The target is profilin from Ciliophora: MVEGLARLGDELTKMNEWAKAVIFDHEGRVIASKGFNVDTKELTPYIHCLESRDVTIGSGFVLNKQHFDVHRFHPPLVYGRRGGPDEGEGIAICQALRDGSPVFGLITYELPILSARAVPQLIDFCRKHIGTVEIPAPN

The starting binder is a nanobody, numbered sequentially along its chain: QLQLVESGGGLVQAGGSLRLSCTASGSMYRMGWFRQGPGKEREFVAYINTNTGRTYYADSVKGRFTISRDNAKNTLYLQMNSLKSEDTAVYYCAAARGSFRALDVWGKGTRVTVSS

Here is the predicted structure of the unmutated complex.
Amino acid sequence: MVEGLARLGDELTKMNEWAKAVIFDHEGRVIASKGFNVDTKELTPYIHCLESRDVTIGSGFVLNKQHFDVHRFHPPLVYGRRGGPDEGEGIAICQALRDGSPVFGLITYELPILSARAVPQLIDFCRKHIGTVEIPAPN
Amino acid sequence: QLQLVESGGGLVQAGGSLRLSCTASGSMYRMGWFRQGPGKEREFVAYINTNTGRTYYADSVKGRFTISRDNAKNTLYLQMNSLKSEDTAVYYCAAARGSFRALDVWGKGTRVTVSS
């Protein structure tokens, strides 16, 4: 059990606009989750997704056996979507650094919730409950 | 292979100071100090983000310890002032090989003993 993060399950239940969520460390260990049965084999690509833009955009993401296209690659954030405009589901991942070590927040959200709302919520959640999130300044 | 070598540990009286050094055998992206006291789990001490230059400290060392880096020498420092017996530990340097990778390069550690 990861100490100091045991309350994240409670904090995830408060995020009513997130359909699925999983918080996991750099070794793929699940700290907390919501909304689905996590297949930890699916998490490995997310651990490395910030390391190569072209690989990540080209492969997209898989979560709960569903494929998502990557639309934005803006480390420490990556986000995208699956499905059509009337049935689509957004996905976002944020890397936080907890005492220098990566910990990831990965969420999905369904219409009418879009990235413009969900991504700031994810950043704020990671900053409040997990660690630092350093967004590079625009050049 | 890539290595981190710590030095500067030793015996010091409470209230004293020590400066730890960590020399990297190659370029590293993020570097930090961790410690493990007797019978305790390893804990975070200080970290520097080389992309932003920002420094971060555990609450227990804020105001007493200063992390810094000499980019030309690939060397990380930890200046430890106002040492307490609670600071007695083996101190480890750790580094990441990439900006978004885990701290996966670790030194063997250097022992600091603070006597009362």

Every structure and outcome here is computed, not measured.

## Round 1: A102N and L103H

Do A102N and L103H compromise recognition of the target? Yes, predicted recognition is severely compromised, and the starting design remains the reference.

Binder A102 rests against target H26, and binder L103 against target G100. The variant cannot be placed reliably on profilin. Polar replacements may suit these loop contacts poorly, though neither mutation is tested alone.

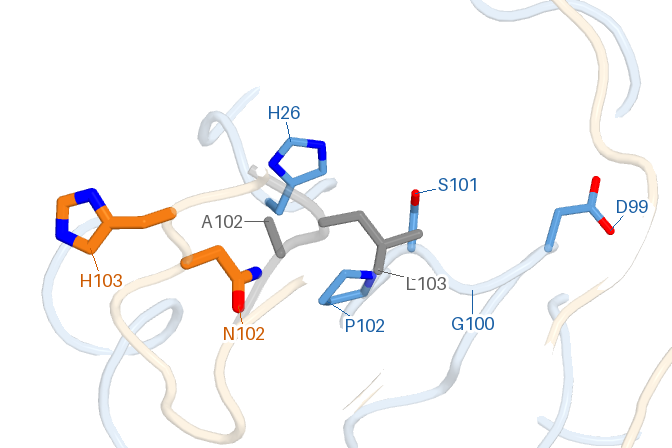
A102N and L103H overlaid on the reference pose near target H26 and G100, with old side chains gray, new ones orange and target residues blue. The close-ups each come from a single predicted structure, whose polar contacts are dashed; the discussion ignores those that don't recur across predictions.

## Round 2: F100Y

Is F100Y an improvement or a regression in binding? A predicted improvement, and it becomes the reference.

Like the phenylalanine, binder Y100 lies against target L50, P75 and Q95 and hydrogen-bonds to Q95 through its backbone. Tyrosine keeps the aromatic ring and adds a hydroxyl, which may suit a partly polar patch, but the unchanged contacts do not explain the gain.

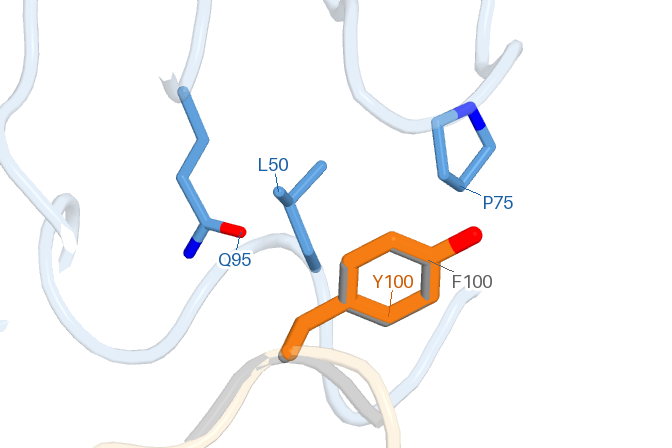
F100Y beside target L50, P75 and Q95.

## Round 3: N49H

Is it true that N49H would impair recognition? Not true; modelled recognition stays about steady, and the reference keeps N49.

Binder N49 hydrogen-bonds to target E134, whereas histidine only grazes that residue and target L97. The bond appears dispensable, perhaps because binder Y56 also engages the same glutamate.

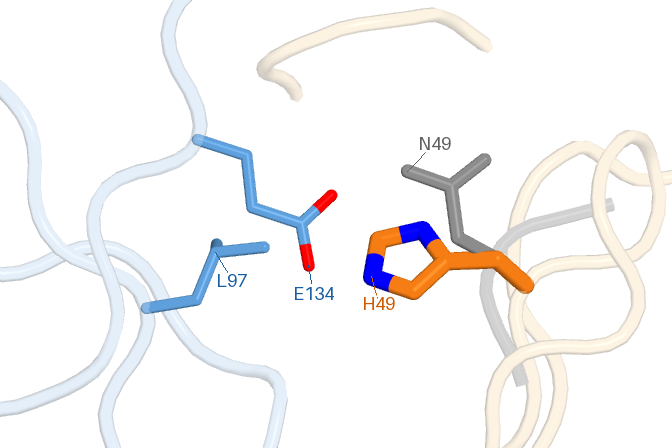
N49H near target L97 and E134.

## Round 4: R101S and L103F

Suppose R101S and L103F are introduced: what happens to binding? It is expected to improve, and both mutations enter the reference.

Binder R101 leans on target E51, while serine scarcely reaches target E51 and P102. Binder F103 takes over leucine's contact with target G100. Glycine leaves its backbone exposed, and a flat ring may cover it better, but the gain belongs to the pair.

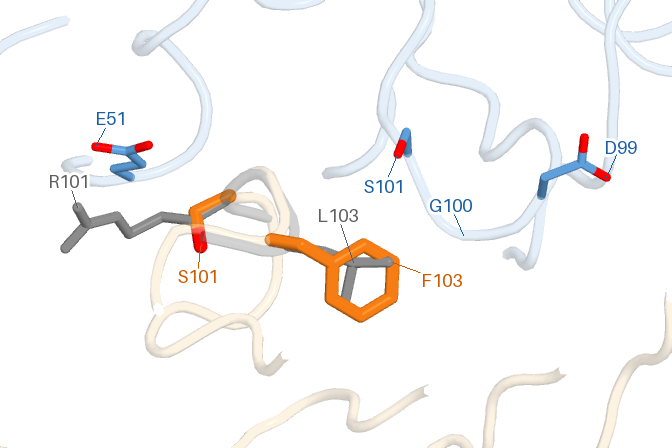
L103F and R101S with target E51, D99 and G100.

## Round 5: R30Y and Y47L

Can I order R30Y with Y47L without worrying about losing binding? No, predicted binding drops sharply, so neither is kept.

Binder R30 lies along target L97 and hydrogen-bonds to the backbone of target G100, while binder Y47 covers target D99 and G100. No dependable pose emerges for the variant, plausibly because both mutations disturb the hold on this loop.

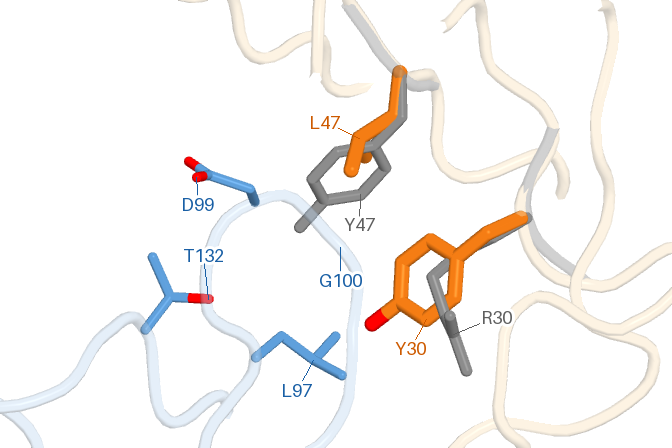
R30Y and Y47L overlaid on the reference pose near target L97, D99 and G100.

## Round 6: A102G and F103Y

Do A102G and F103Y compromise recognition? Yes, computed recognition suffers, and the reference stands.

Binder A102 fits against target H26 and P102, which glycine, lacking the methyl group, only brushes. Binder Y103 still covers target G100 and adds a hydrogen bond to the backbone of target D99. Lost packing or a more flexible binder loop may be the cost, but the tyrosine could also contribute.

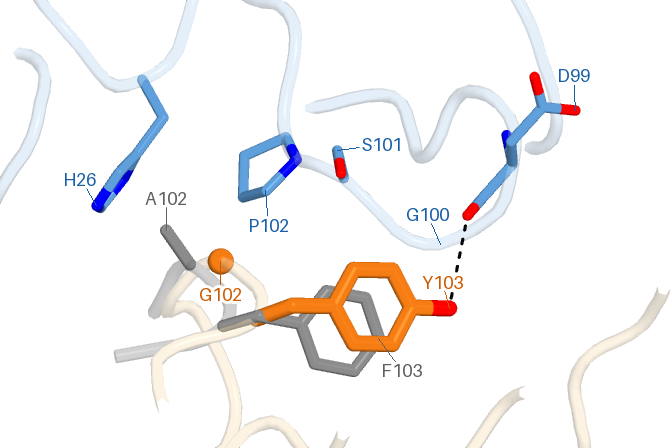
F103Y and A102G with target H26, D99, G100 and P102.

## Round 7: R30T

Is R30T an improvement or a regression against the reference? A large regression in predicted binding, so R30 stays.

With this mutation alone, the binder has no convincing placement. Threonine is probably too short to lie along target L97 and also reach the backbone of target G100, as arginine does with its long stem and hydrogen-bonding tip.

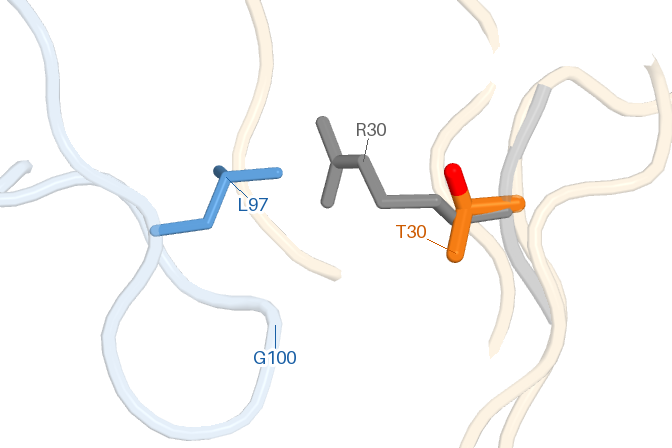
R30T overlaid on the reference pose beside target L97 and G100.

## Round 8: R30Y, Y100W and S101W

R30Y, Y100W and S101W together would impair recognition: true? True, predicted recognition is badly impaired, and all are dropped.

The mutations remove the arginine that holds target L97 and G100, enlarge the ring against target L50, P75, P76 and Q95, and replace a lightly engaged serine with a bulky tryptophan. The resulting pose is uncertain. Crowding is possible, although round 7 suggests that losing binder R30 could be enough.

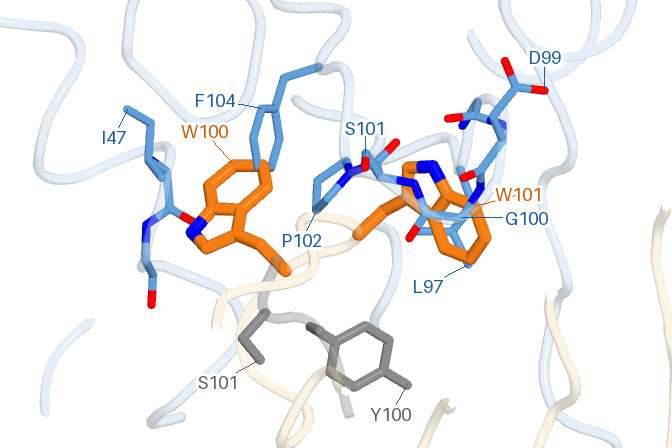
Y100W and S101W overlaid on the reference pose, with target residues including I47, H48, L97 and F104.

## Round 9: Y56H and Y100E

What happens to binding if Y56H and Y100E are introduced? It is expected to weaken greatly, leaving the reference unchanged.

Binder Y56 hydrogen-bonds to target E134, and binder Y100 covers the patch around target L50 and P75. The variant finds no trustworthy position. A charged glutamate on that largely nonpolar surface is a plausible cause, though the histidine's share is unknown.

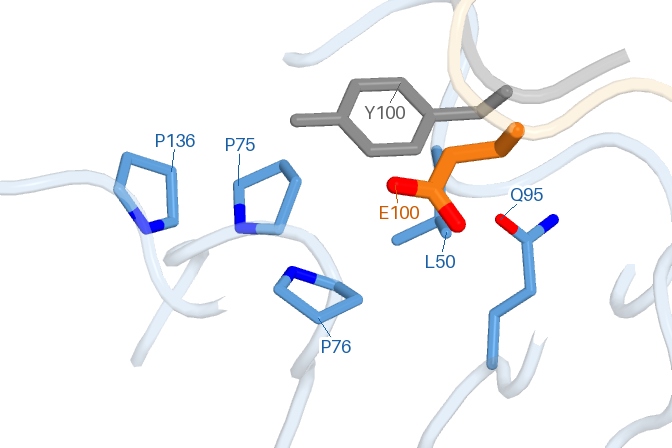
Y100E overlaid on the reference pose near target L50, P75, P76 and Q95.

## Round 10: R30K, S101Y and F103E

Can I order R30K, S101Y and F103E together without risking binding? No, modelled binding falls steeply, and none carries forward.

Lysine keeps the charge of binder R30 but lacks its broad guanidinium group for bonding to the backbone of target G100. F103E replaces the ring covering that glycine with an acid, which target D99 might repel. The variant has no reliable pose, and these effects cannot be separated from that of S101Y.

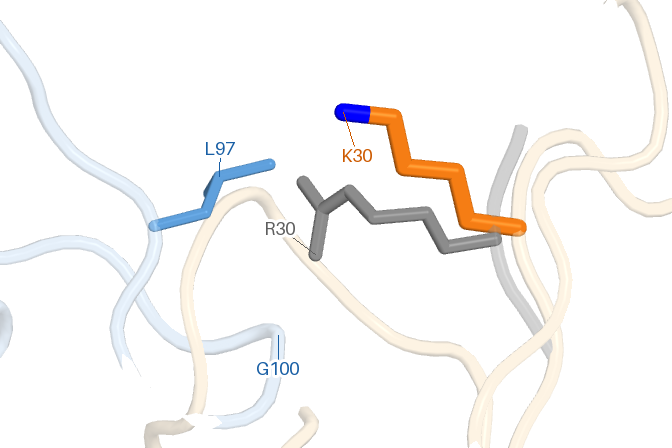
R30K overlaid on the reference pose beside target L97 and G100.

## Round 11: R54Y and Y56D

Do R54Y and Y56D compromise recognition? Yes, recognition is predicted to decline, and the pair is set aside.

Binder R54 only skims target E134, whereas Y54 settles against target T132 and E134. Y56D shifts a hydrogen bond from target E134 to T132. Elsewhere, binder Y47 leaves target D99 for L97 and a bond to E134, and binder Y100 loses its backbone bond to target Q95. The new contacts seem to come at the expense of more useful ones.

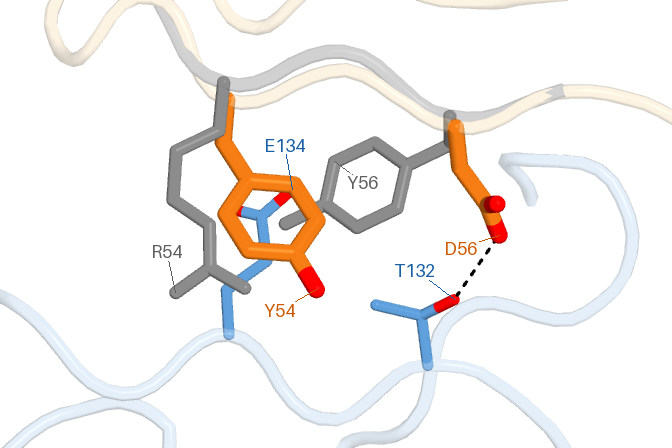
R54Y and Y56D near target T132 and E134, with the old binder overlaid on the new pose.

## Round 12: R54S and A102G

Is R54S with A102G an improvement or a regression? A regression in computed binding, so the reference holds.

Binder S54 gives up arginine's faint contact with target E134, and binder G102 again loosens the fit against target H26 and P102. Since A102G also appears in round 6, the missing methyl group is the likelier cause, although neither round isolates it.

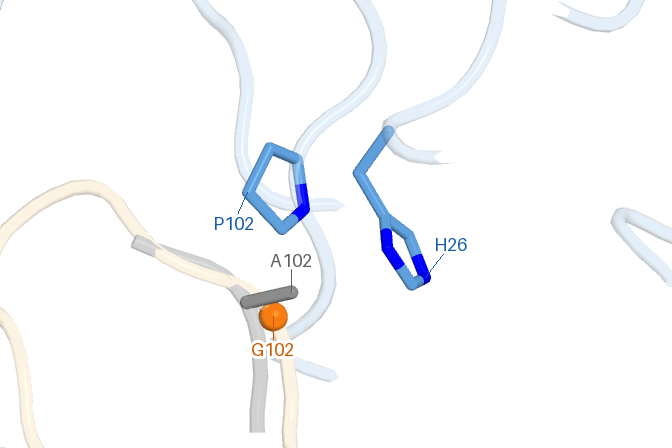
A102G beside target H26 and P102.

## Round 13: Y100I

Is it true that Y100I would impair recognition? True, the predicted loss is large, and Y100 is retained.

Isoleucine is hydrophobic, yet the variant cannot be positioned with confidence. Its short, branched side chain probably cannot span target L50, P75, P76 and Q95 as tyrosine does. Aromatic faces also tend to stack well against proline rings.

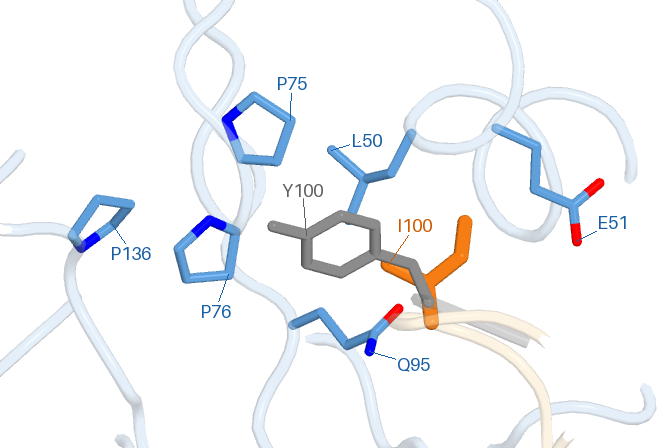
Y100I with target L50, P75, P76 and Q95.

## Round 14: M28T, R97Q and S101R

Suppose the binder receives M28T, R97Q and S101R: how does binding respond? It is predicted to improve, and this variant becomes the reference.

Binder R101 regains the close contact with target E51 that serine lacks, placing a positive side chain by a negative one. Binder positions 28 and 97 make no lasting target contact before or after. The arginine offers the most visible explanation, but the other mutations could act indirectly through loop shape.

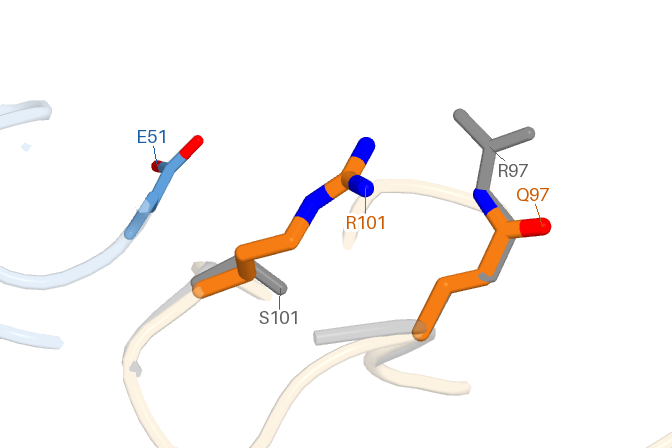
S101R and R97Q with target E51.

## Round 15: Y47N, Y100F and R101N

Can I order Y47N, Y100F and R101N together and count on keeping binding? No, expected binding drops heavily, and none is adopted.

The asparagines replace the ring over target D99 and G100 and the arginine beside target E51, while Y100F removes a hydroxyl. No credible pose results. Several parts of the interface may weaken together, so no single mutation takes the blame.

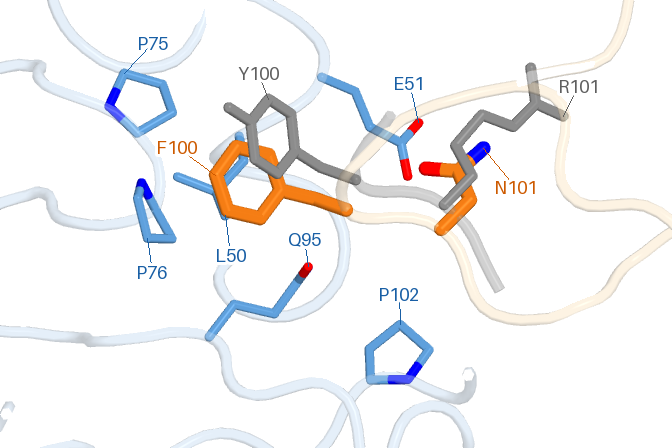
Y100F and R101N overlaid on the reference pose near target L50, E51, P75 and Q95.

## Round 16: Y100F

Does Y100F alone compromise recognition? Yes, modelled recognition is much poorer, and the reference keeps tyrosine.

Binder F100 still meets target L50, P75, P76 and Q95, but its backbone bond to Q95 is gone. The hydroxyl does not form that bond, so it may help indirectly by positioning the residue. Phenylalanine does make the bond in the starting design, suggesting that the surrounding sequence matters too. In both settings, the predictions prefer tyrosine.

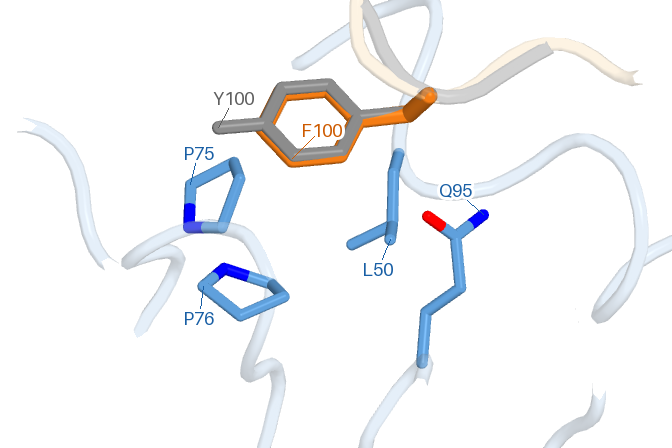
Y100F beside target L50, P75, P76 and Q95.

## Round 17: R101D, A102G and F103Y

Do R101D, A102G and F103Y amount to an improvement or a regression? A major regression in predicted binding, and all are discarded.

The variant has no well-defined placement. A102G and F103Y cost less in round 6, although against a different reference. Aspartate may deepen the loss by putting a negative charge where binder R101 meets the acidic target E51.

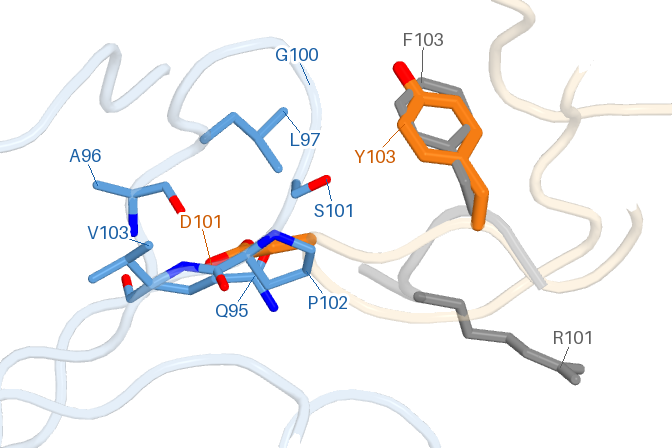
R101D and F103Y overlaid on the reference pose near target Q95, L97, G100 and P102.

## Round 18: Q97E, R101S and F103Y

Q97E, R101S and F103Y would impair recognition: true? True, computed recognition weakens, and the reference is unchanged.

Binder position 97 still makes no steady target contact, and R101S trades the contact with target E51 for a glancing one with target P102. Binder Y103 stays on target G100 and again bonds to the backbone of target D99, while binder Y56 gains contact with target T132. These additions may not offset the lost arginine, though R101S is part of an improvement in round 4 and cannot be blamed alone.

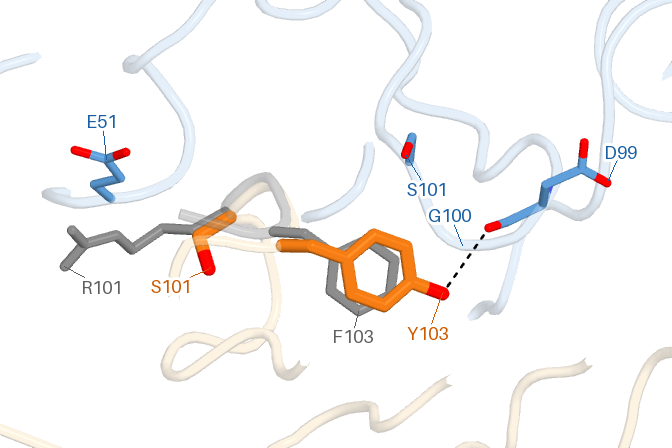
F103Y and R101S with target E51, D99 and G100.

## What this target wants from a binder

The best design overall comes from round 14 and is predicted to bind far better than the start, from which it differs by M28T, R97Q, F100Y and L103F.

Its sequence is: QLQLVESGGGLVQAGGSLRLSCTASGSTYRMGWFRQGPGKEREFVAYINTNTGRTYYADSVKGRFTISRDNAKNTLYLQMNSLKSEDTAVYYCAAAQGSYRAFDVWGKGTRVTVSS

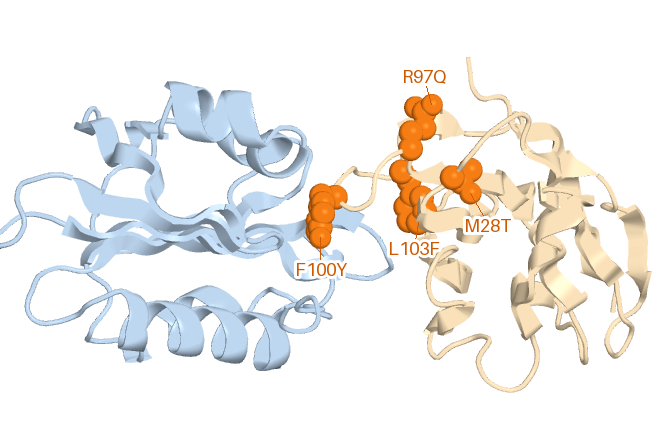
The whole final complex, with the target pale blue, the binder pale orange and side chains that differ from the start as orange spheres.

The predictions most clearly favor arginine at binder position 30, reaching along target L97 to the G100 backbone, and tyrosine at binder position 100, covering target L50, P75, P76 and Q95.

With less certainty, since the evidence comes from combined mutations, they favor binder R101 beside target E51, a small A102 against target H26 and P102, and an aromatic F103 over target G100. The best design also keeps the rings of binder F44 and Y47 on the target's D99 loop, and binder Y56 bonded to target E134, though none is tested alone. Binder position 49 accepts asparagine or histidine.

The predictions disfavor shortening binder R30 or replacing Y100, even with phenylalanine. They also disfavor combinations carrying glycine at binder position 102 or an acid at 56, 100, 101 or 103. An added hydrogen bond is no assurance of better predicted binding when established contacts are lost alongside it.